The site on this target, the protein with UniProt accession B9LUV3, posed a problem of mixed charge. Its largely helical surface was rich in aspartate and glutamate, yet also carried arginines and a small nonpolar patch, and an antibody Fv had to accommodate them all. Every structure and binding outcome described here was computed, and none was measured.

Target sequence: MVSLGLVVARFNDSVTEPMAEAAREAATDRDAVIVDEVSVPGAYDSPLAADRLARRDDVDAVAVVGAIVTGDTDHDHVIASATADKLTQVSLDRDTPVTFGVSGPGMSGAEARERIDKGADAAEAAIDLADELD

Starting antibody: VH: QVQLVQSGAEVKKPGASVKVSCKGSGYTFTKYWMHWVRQAPGQRLEWIGEIYPGDSDTYYNQKFKGRVTLTVDISASTAYMELSSLRSEDTAVYYCARGRWVYHTGSYMDVWGQGTLVTVSS VL: DVVMTQSPLSLPVTPGEPASISCRSSQSLLHSRGNTYLSWYLQKPGQSPQLLIYGISNRFSGVPDRFSGSGSGTDFTLKISRVEAEDVGVYYCMQGTHYPYTFGQGTKVEIK

The predicted pose of the binder on its target:
């Protein structure tokens, strides 16, 4: 049974709240347990929360869900890349899987709903990595 | 009690614009989607778009692209729909409707305004 | 756009008898990970629409248990186990799986 930490960004909660719901359902479907959930203001703030969770002995992996929306798509991609880089560093430093389900600006209705599924994908990837690398 | 109260009926000429208001009360305005739906006489319901007041996330039916703008005034708990370049086929009752998006069950519209008749005639 | 087709378009019923309304979509309403976003609304004469059923089969708060929804994929059904006089009006299905959201043409239920 994988013990999962979950980090949820509050920014753009029209997206991130459903993403967190999707992540929790995915964990339940895999018989994993979310042992703690940390809320942060935005996705850019997630590396510190992920680091704190990854330090815990009772956390096997961390999933991060967030949205990065500024209205400038080039700037949004830079912020997303920087966040992903720091989350990868946390994973390597703590020898703990850290996955990042991030939603950027939606371009269409189909793309908007696809963003929600990234929450479930992040949780499943974290569980898969915890199982594989144990 | 959750209520949505819309602005009154409007008569417009082709080419004009209309702005319909929808005031919400009895709930946290920023935590629910606001949908706009219209119904031409004797026709089915037609979804126009939705806006989330908490972060202004907005989606439009592409049929109305470039003609419709959804906005909110959070301090007044009021949503607005503006439709420009009006044509006679835009004659309809326009509804606002509150909804949530839930991952397992999707979007649904649980409280509806009373409707606003917009008549477009020359 | 996803086309929603209701059958029948007119449904005269005798009070106390069951009624069944079909709703068919032009493409699958199954979203990734198995969720399906279909809802049913009733528009009583002279009123705004009101929500009956969401997520195929979930009754909204205050909706009588004589209403039930079922279906999957492209085929969905609303059933009324015993029609009452207050159930008259136009019933609409709506899909919320694909943008734009689309409604069926409506089924007018009336007492014969």
């Amino acid at each position: 049974m994988v013990s999962l930490g979950l980090v949820v960004a509050r920014f753009n909660d029209s997206v991130t709240e459903p993403m967190a719901e999707a992540a929790r359902e995915a964990a339940t479907d895999r018989d994993a347990v979310i042992v703690d959930e940390v809320s942060v203001p935005g996705a850019y703030d997630s590396p510190l929360a992920a680091d704190r969770l990854a330090r815990r002995d009772d956390v096997d992996a961390v999933a991060v869900v967030g949205a990065i929306v500024t209205g400038d798509t080039d700037h949004d991609h830079v912020i997303a890349s920087a966040t992903a880089d720091k989350l990868t560093q946390v994973s390597l430093d703590r020898d703990t899987p850290v996955t990042f389900g991030v939603s950027g600006p939606g371009m269409s209705g189909a793309e908007a709903r696809e963003r929600i599924d990234k929450g479930a994908d992040a949780a499943e990837a974290a569980i898969d990595l915890a199982d594989e690398l144990d | 009690q959750v209520q949505l109260v819309q602005s009154g009926a409007e008569v417009k000429k082709p080419g004009a614009s209309v702005k319909v208001s929808c005031k919400g009360s009895g709930y946290t305005f920023t935590k629910y989607w606001m949908h706009w739906v219209r119904q031409a006489p004797g026709q089915r319901l037609e979804w126009i778009g939705e806006i989330y007041p908490g972060d202004s996330d907005t989606y439009y039916n592409q049929k109305f692209k470039g003609r419709v703008t959804l906005t909110v005034d959070i301090s007044a708990s009021t949503a607005y729909m503006e439709l420009s370049s009006l044509r006679s086929e835009d004659t309809a009752v326009y509804y606002c409707a509150r909804g949530r998006w839930v991952y397992h069950t999707g979007s649904y519209m649980d409280v509806w305004g009373q409707g606003t008749l917009v008549t477009v005639s020359s | 756009d996803v086309v929603m087709t209701q059958s029948p378009l007119s449904l005269p019923v005798t009070p106390g008898e069951p009624a069944s309304i079909s709703c068919r979509s032009s493409q699958s309403l199954l979203h990734s990970r198995g969720n399906t976003y279909l809802s049913w609304y009733l528009q009583k004469p002279g009123q705004s629409p009101q929500l009956l059923i969401y997520g195929i089969s979930n009754r909204f708060s205050g909706v009588p248990d004589r209403f039930s929804g079922s279906g999957s994929g492209t085929d969905f059904t609303l059933k009324i186990s015993r029609v009452e006089a207050e159930d008259v009006g136009v019933y609409y299905c709506m899909q919320g799986t694909h943008y734009p959201y689309t409604f069926g043409q409506g089924t007018k239920v009336e007492i014969k």

The prefixes H: and L: mark heavy- and light-chain residues, numbered sequentially along each chain; target residues have no prefix. Each variant was made from, and compared with, the parent sequence, meaning the best design up to that point.

## Variant 1

L:Ser32Lys replaced a serine hydrogen-bonded to Asp117, and L:Tyr99Gln a tyrosine that lay against Gly109 and hydrogen-bonded to Arg113. With both in place, predicted binding was about the same, and the parent sequence stayed. The lysine rested against Asp117, while the glutamine only grazed Ala110 and Arg113. Either the original contacts mattered little or opposing effects cancelled.

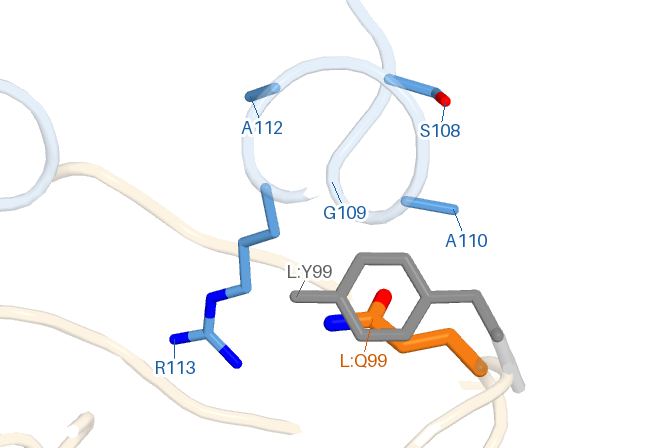
L:Tyr99Gln is shown near Gly109, Ala110 and Arg113, with the old side chain gray, the new one orange and target residues blue. In every panel, a dashed line is a polar contact in that particular model; some don't hold up in repeat predictions, and the text doesn't count them.

## Variant 2

H:Val102Arg, H:His104Phe and H:Ser107Tyr altered CDR-H3, where the valine had brushed Glu21, the histidine had hydrogen-bonded to Glu25 and the serine had no lasting contact. The computed verdict was greatly reduced binding, and the variant was dropped. It could not be placed reliably on the target, so contacts offered no explanation.

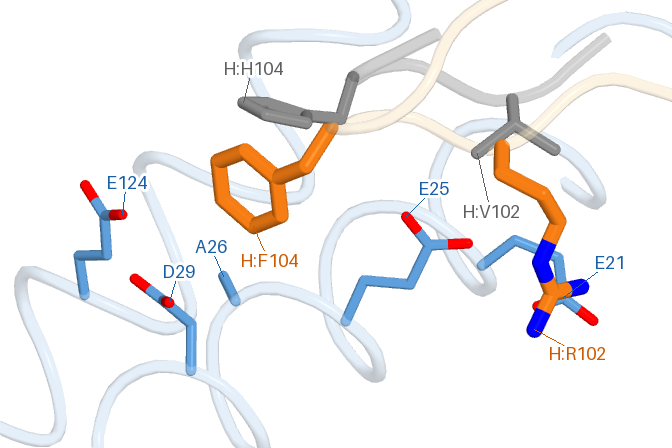
H:His104Phe and H:Val102Arg are shown near Glu21, Glu25 and Asp29, with the old binder superimposed on the new pose.

## Variant 3

H:Val102Thr and H:His104Lys changed the same neighbors of Glu21 and Glu25, while L:His31Tyr replaced a ring resting on Arg113. Carrying these, the antibody was predicted to attach more firmly, and it became the parent sequence.

H:Lys104 formed a salt bridge with Asp29, plus packing and a backbone hydrogen bond with Glu25. L:Tyr31 stayed against Arg113 and hydrogen-bonded to its backbone, L:Arg33 gained a salt bridge with Asp117, and H:Thr102 merely brushed Glu21. Better charge pairing and hydrogen bonding probably helped, though no substitution was isolated.

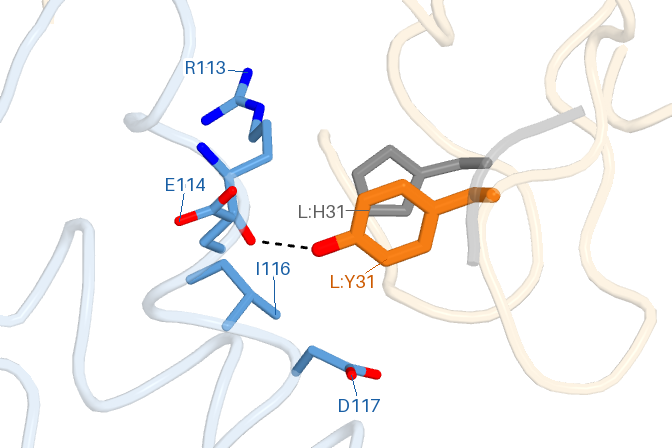
L:His31Tyr is shown near Arg113 and Asp117.

## Variant 4

H:Asp57Glu lengthened a CDR-H2 side chain that had hydrogen-bonded to Ser14 and formed a salt bridge with Arg115; H:Thr102Val restored valine at the edge of Glu21. With these in place, modelled binding improved, and both were carried forward.

H:Glu57 kept the salt bridge but released Ser14, and the valine remained peripheral. L:Gly96 gained a backbone hydrogen bond with Arg113, while H:Lys104 lost its packing against Glu25. Glutamate's extra methylene may have let it reach Arg115 more comfortably.

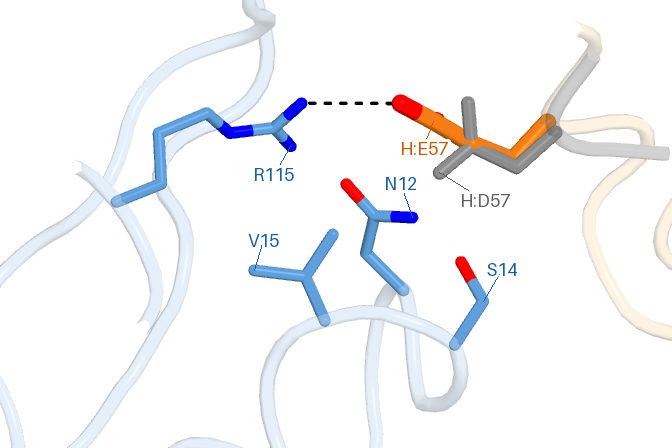
H:Asp57Glu is shown near Ser14 and Arg115.

## Variant 5

H:Gly54Tyr added a ring where there had been no stable target contact, and H:Glu57Asp shortened the partner of Arg115. The predicted verdict was far weaker binding, so neither was kept. No trustworthy bound arrangement emerged. Glycine permits backbone shapes that other residues resist, so CDR-H2 may have been distorted, although the aspartate could also have contributed.

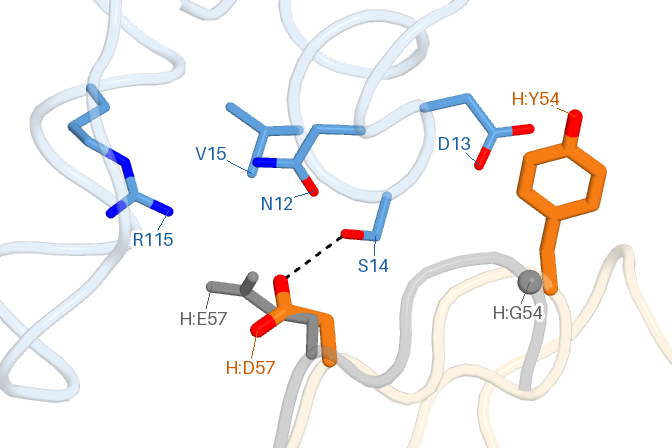
H:Glu57Asp and H:Gly54Tyr are shown near Asp13, Ser14 and Arg115.

## Variant 6

L:Ser32Asn, L:Arg33His and L:Tyr99Trp came together. The serine had hydrogen-bonded to Asp117; the arginine had lain over Ala120 and formed salt bridges with Asp117, Asp121 and Glu124; the tyrosine had touched Gly109 and Arg113. This antibody was expected to attach less firmly and was set aside.

L:Asn32 still bonded to Asp117 and L:Trp99 still met Gly109, but L:His33 offered only a hydrogen bond to Glu124. L:Gly96 also lost its bond to Arg113. Histidine is shorter than arginine and mostly neutral, so the missing salt bridges plausibly outweighed new heavy-chain contacts with Asn12 and Ser108.

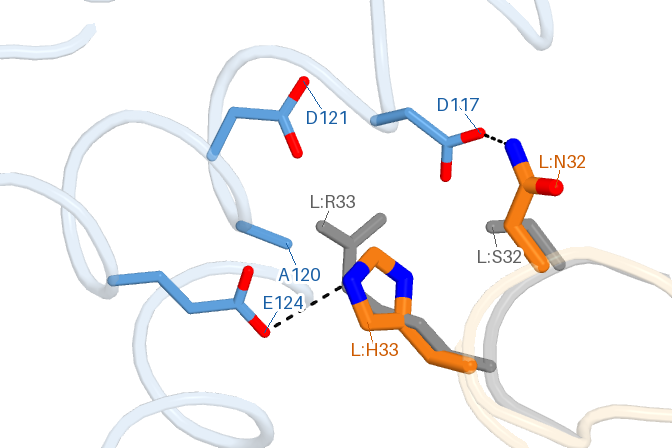
L:Arg33His and L:Ser32Asn are shown near Asp117, Asp121 and Glu124.

## Variant 7

L:Ser39Asn changed a residue with no persistent target contact. With it in place, computed binding was about the same, and the parent sequence stood. The asparagine did not engage the target either, which may explain the tolerance. Elsewhere, H:Lys104 regained packing against Glu25 and L:Gly96 lost its bond to Arg113.

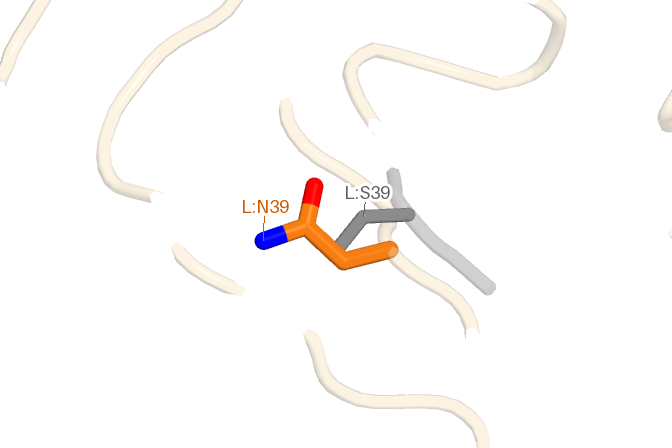
L:Ser39Asn is shown with no target residue near enough to draw.

## Variant 8

H:Glu57Asp shortened the side chain paired with Arg115, H:Gly99Asp added charge at a noncontacting position, and H:Val102Thr changed the residue grazing Glu21. The modelled verdict was reduced binding, and the set was discarded. H:Asp57 engaged Ser14 instead of Arg115, while the other new residues gained no contacts. The lost salt bridge was a plausible cause, but an effect of H:Asp99 on loop shape could not be excluded.

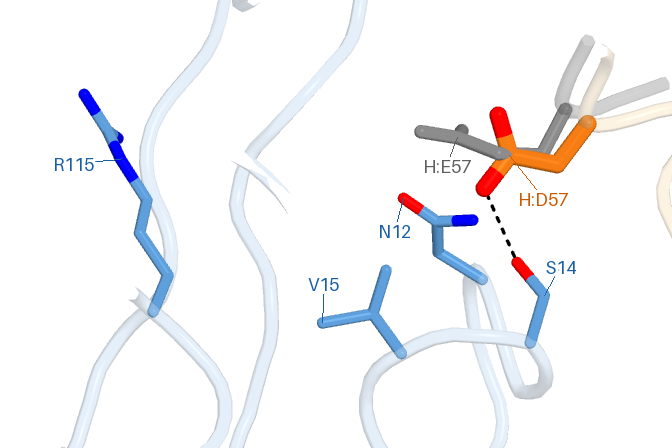
H:Glu57Asp is shown near Ser14 and Arg115.

## Variant 9

H:Val102Lys lengthened the residue skimming Glu21, and L:Gly96Ser replaced a glycine with a backbone hydrogen bond to Arg113. Carrying both, the antibody was predicted to attach about as firmly, and neither was retained.

The lysine lay against Glu21 without a salt bridge, and the serine preserved the backbone bond. Nearby, contacts with Asn12, Ser14 and Asp117 appeared as H:Tyr103 lost its packing with Glu25, apparently for little net effect.

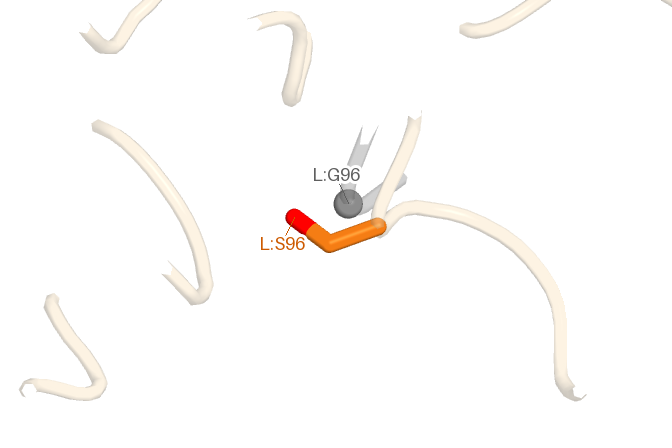
L:Gly96Ser is shown with no target residue within drawing range.

## Variant 10

L:Asn35Lys and L:Arg59Thr replaced residues that had no regular contact with the target. With these in place, predicted binding was slightly better, and the variant became the parent sequence. L:Lys35 formed a salt bridge with Glu25, whereas L:Thr59 stayed out of contact. The new charge pair was the likelier source of the small gain, though it was not tested alone.

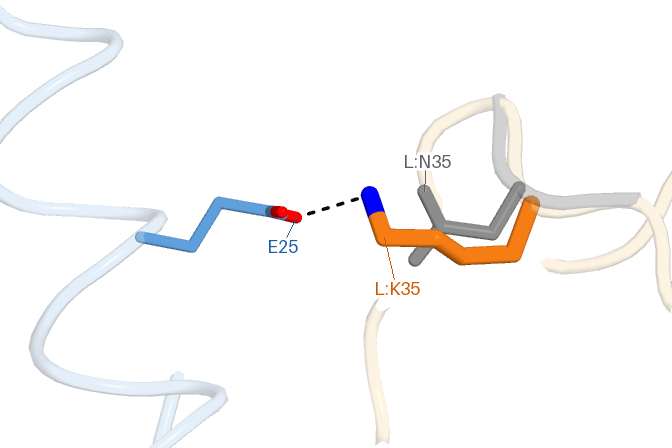
L:Asn35Lys is shown with Glu25.

## Variant 11

H:Val102Thr, L:Ser39Asn and L:Gly96Ser changed, respectively, a marginal neighbor of Glu21, a noncontacting serine and the backbone partner of Arg113. The computed verdict was essentially unchanged binding, so the parent sequence remained. The threonine still brushed Glu21, neither L:Asn39 nor L:Ser96 held a contact, and L:Tyr31 lost a hydrogen bond to Asp117. The lost bonds seemed to contribute little.

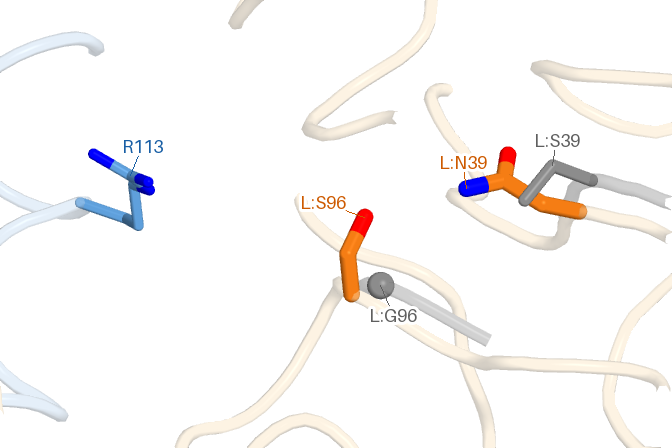
L:Gly96Ser and L:Ser39Asn are shown with Arg113.

## Variant 12

H:Glu57Asp alone shortened the side chain salt-bridged to Arg115. Carrying it, the antibody was expected to attach less firmly, and glutamate was kept.

The aspartate hydrogen-bonded to Ser14 instead. Farther away, L:Arg33 lost its salt bridge with Asp117 and L:Tyr99 its contact with Gly109. Because charge was unchanged, this comparison pointed to reach: the longer acid probably met Arg115 while letting the rest of the interface sit well.

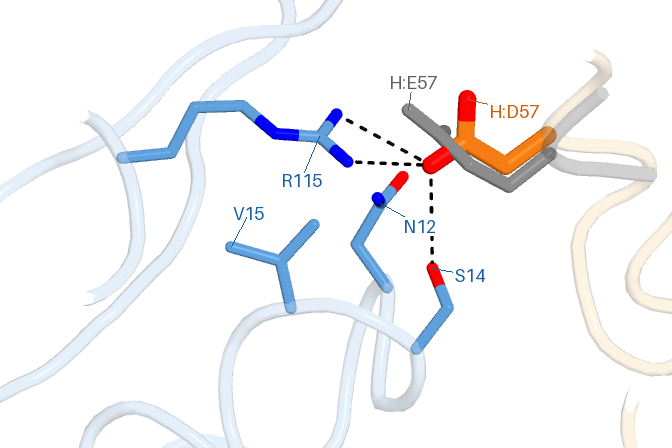
H:Glu57Asp is shown near Asn12, Ser14 and Arg115.

## Variant 13

H:Glu57Asp, at the Arg115 salt bridge, was combined with H:Tyr103Arg. The tyrosine had nestled among Glu21, Ala22, Glu25 and Ile116, with a backbone hydrogen bond to Glu21 and a hydrogen bond to Asp117. With both substitutions, predicted binding was far worse, and the variant was rejected.

The complex could not be modelled with confidence. Since the aspartate alone had cost less, replacing the tyrosine likely added to the damage; a flexible, charged arginine makes a poor stand-in for a closely packed ring.

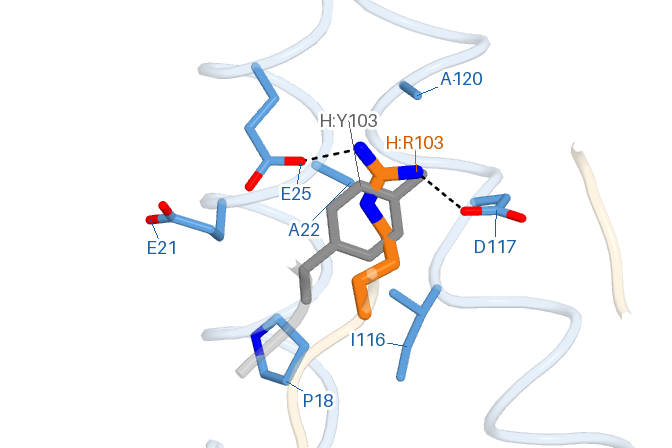
H:Tyr103Arg is shown near Glu21, Ala22, Glu25 and Ile116.

## Variant 14

H:Glu57Asp and L:Lys35Asn changed the salt-bridge partners of Arg115 and Glu25, and L:His98Lys replaced a noncontacting residue. The predicted verdict was reduced binding, and none was kept. H:Asp57 reached both Ser14 and Arg115 this time, while neither new light-chain residue engaged the target. Loss of the Glu25 pairing may have contributed, as may a less favorable geometry for the shorter acid.

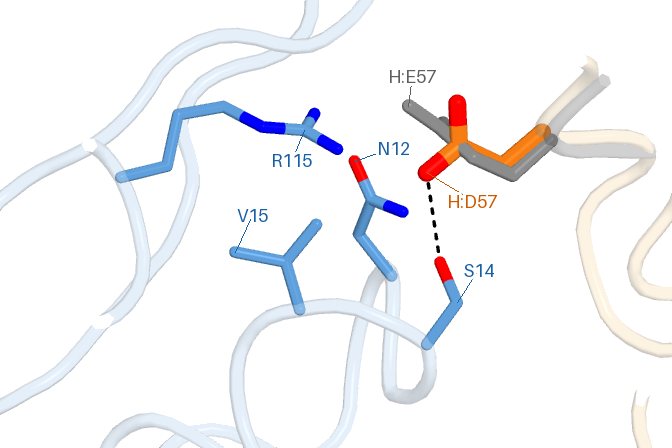
H:Glu57Asp is shown near Ser14, Val15 and Arg115.

## The resulting design

Variant 10 was the best overall, differing from the start by H:Asp57Glu, H:His104Lys, L:His31Tyr, L:Asn35Lys and L:Arg59Thr. Its predicted binding was far better than the starting antibody's, with moderate confidence in the modelled interface.

Final antibody: VH: QVQLVQSGAEVKKPGASVKVSCKGSGYTFTKYWMHWVRQAPGQRLEWIGEIYPGDSETYYNQKFKGRVTLTVDISASTAYMELSSLRSEDTAVYYCARGRWVYKTGSYMDVWGQGTLVTVSS VL: DVVMTQSPLSLPVTPGEPASISCRSSQSLLYSRGKTYLSWYLQKPGQSPQLLIYGISNTFSGVPDRFSGSGSGTDFTLKISRVEAEDVGVYYCMQGTHYPYTFGQGTKVEIK

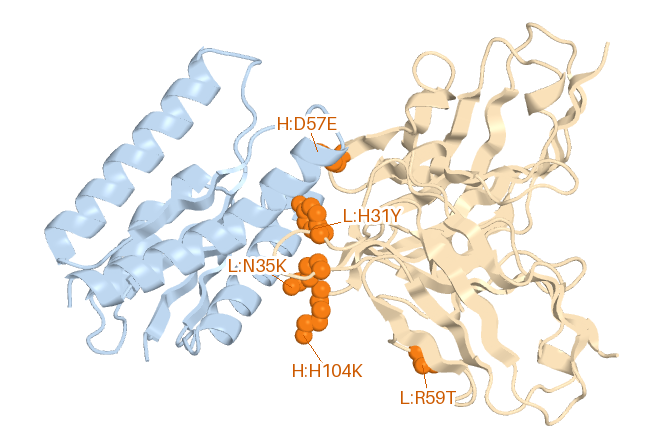
The whole final complex is shown with the target pale blue, the antibody pale orange and side chains that differ from the start as orange spheres.

## What the predictions favored

The predictions favored aromatic rings over the nonpolar patch, with H:Trp101 against Pro18, Arg113 and Ile116, and H:Tyr103 against Ala22, Ile116 and the neighboring glutamates. H:Trp33 and H:Tyr52 covered Ser14, although, like H:Trp101, they were never varied.

Around these rings, the predictions favored complementary charges with sufficient reach. The clearest case was H:Glu57 facing Arg115. Support for L:Arg33 amid Asp117, Asp121 and Glu124, and for L:Lys35 beside Glu25, came from combined substitutions. L:Tyr31, against Arg113, and H:Lys104 arrived in the same improvement, but the lysine was not among the final contacts. Valine, threonine and lysine all appeared tolerable at H:102.

The predictions argued against shortening H:Glu57 and, less directly, against removing the charge of L:Arg33, trading the H:Tyr103 ring for arginine, replacing H:Gly54 with a bulky residue, or introducing several large side chains into CDR-H3 at once.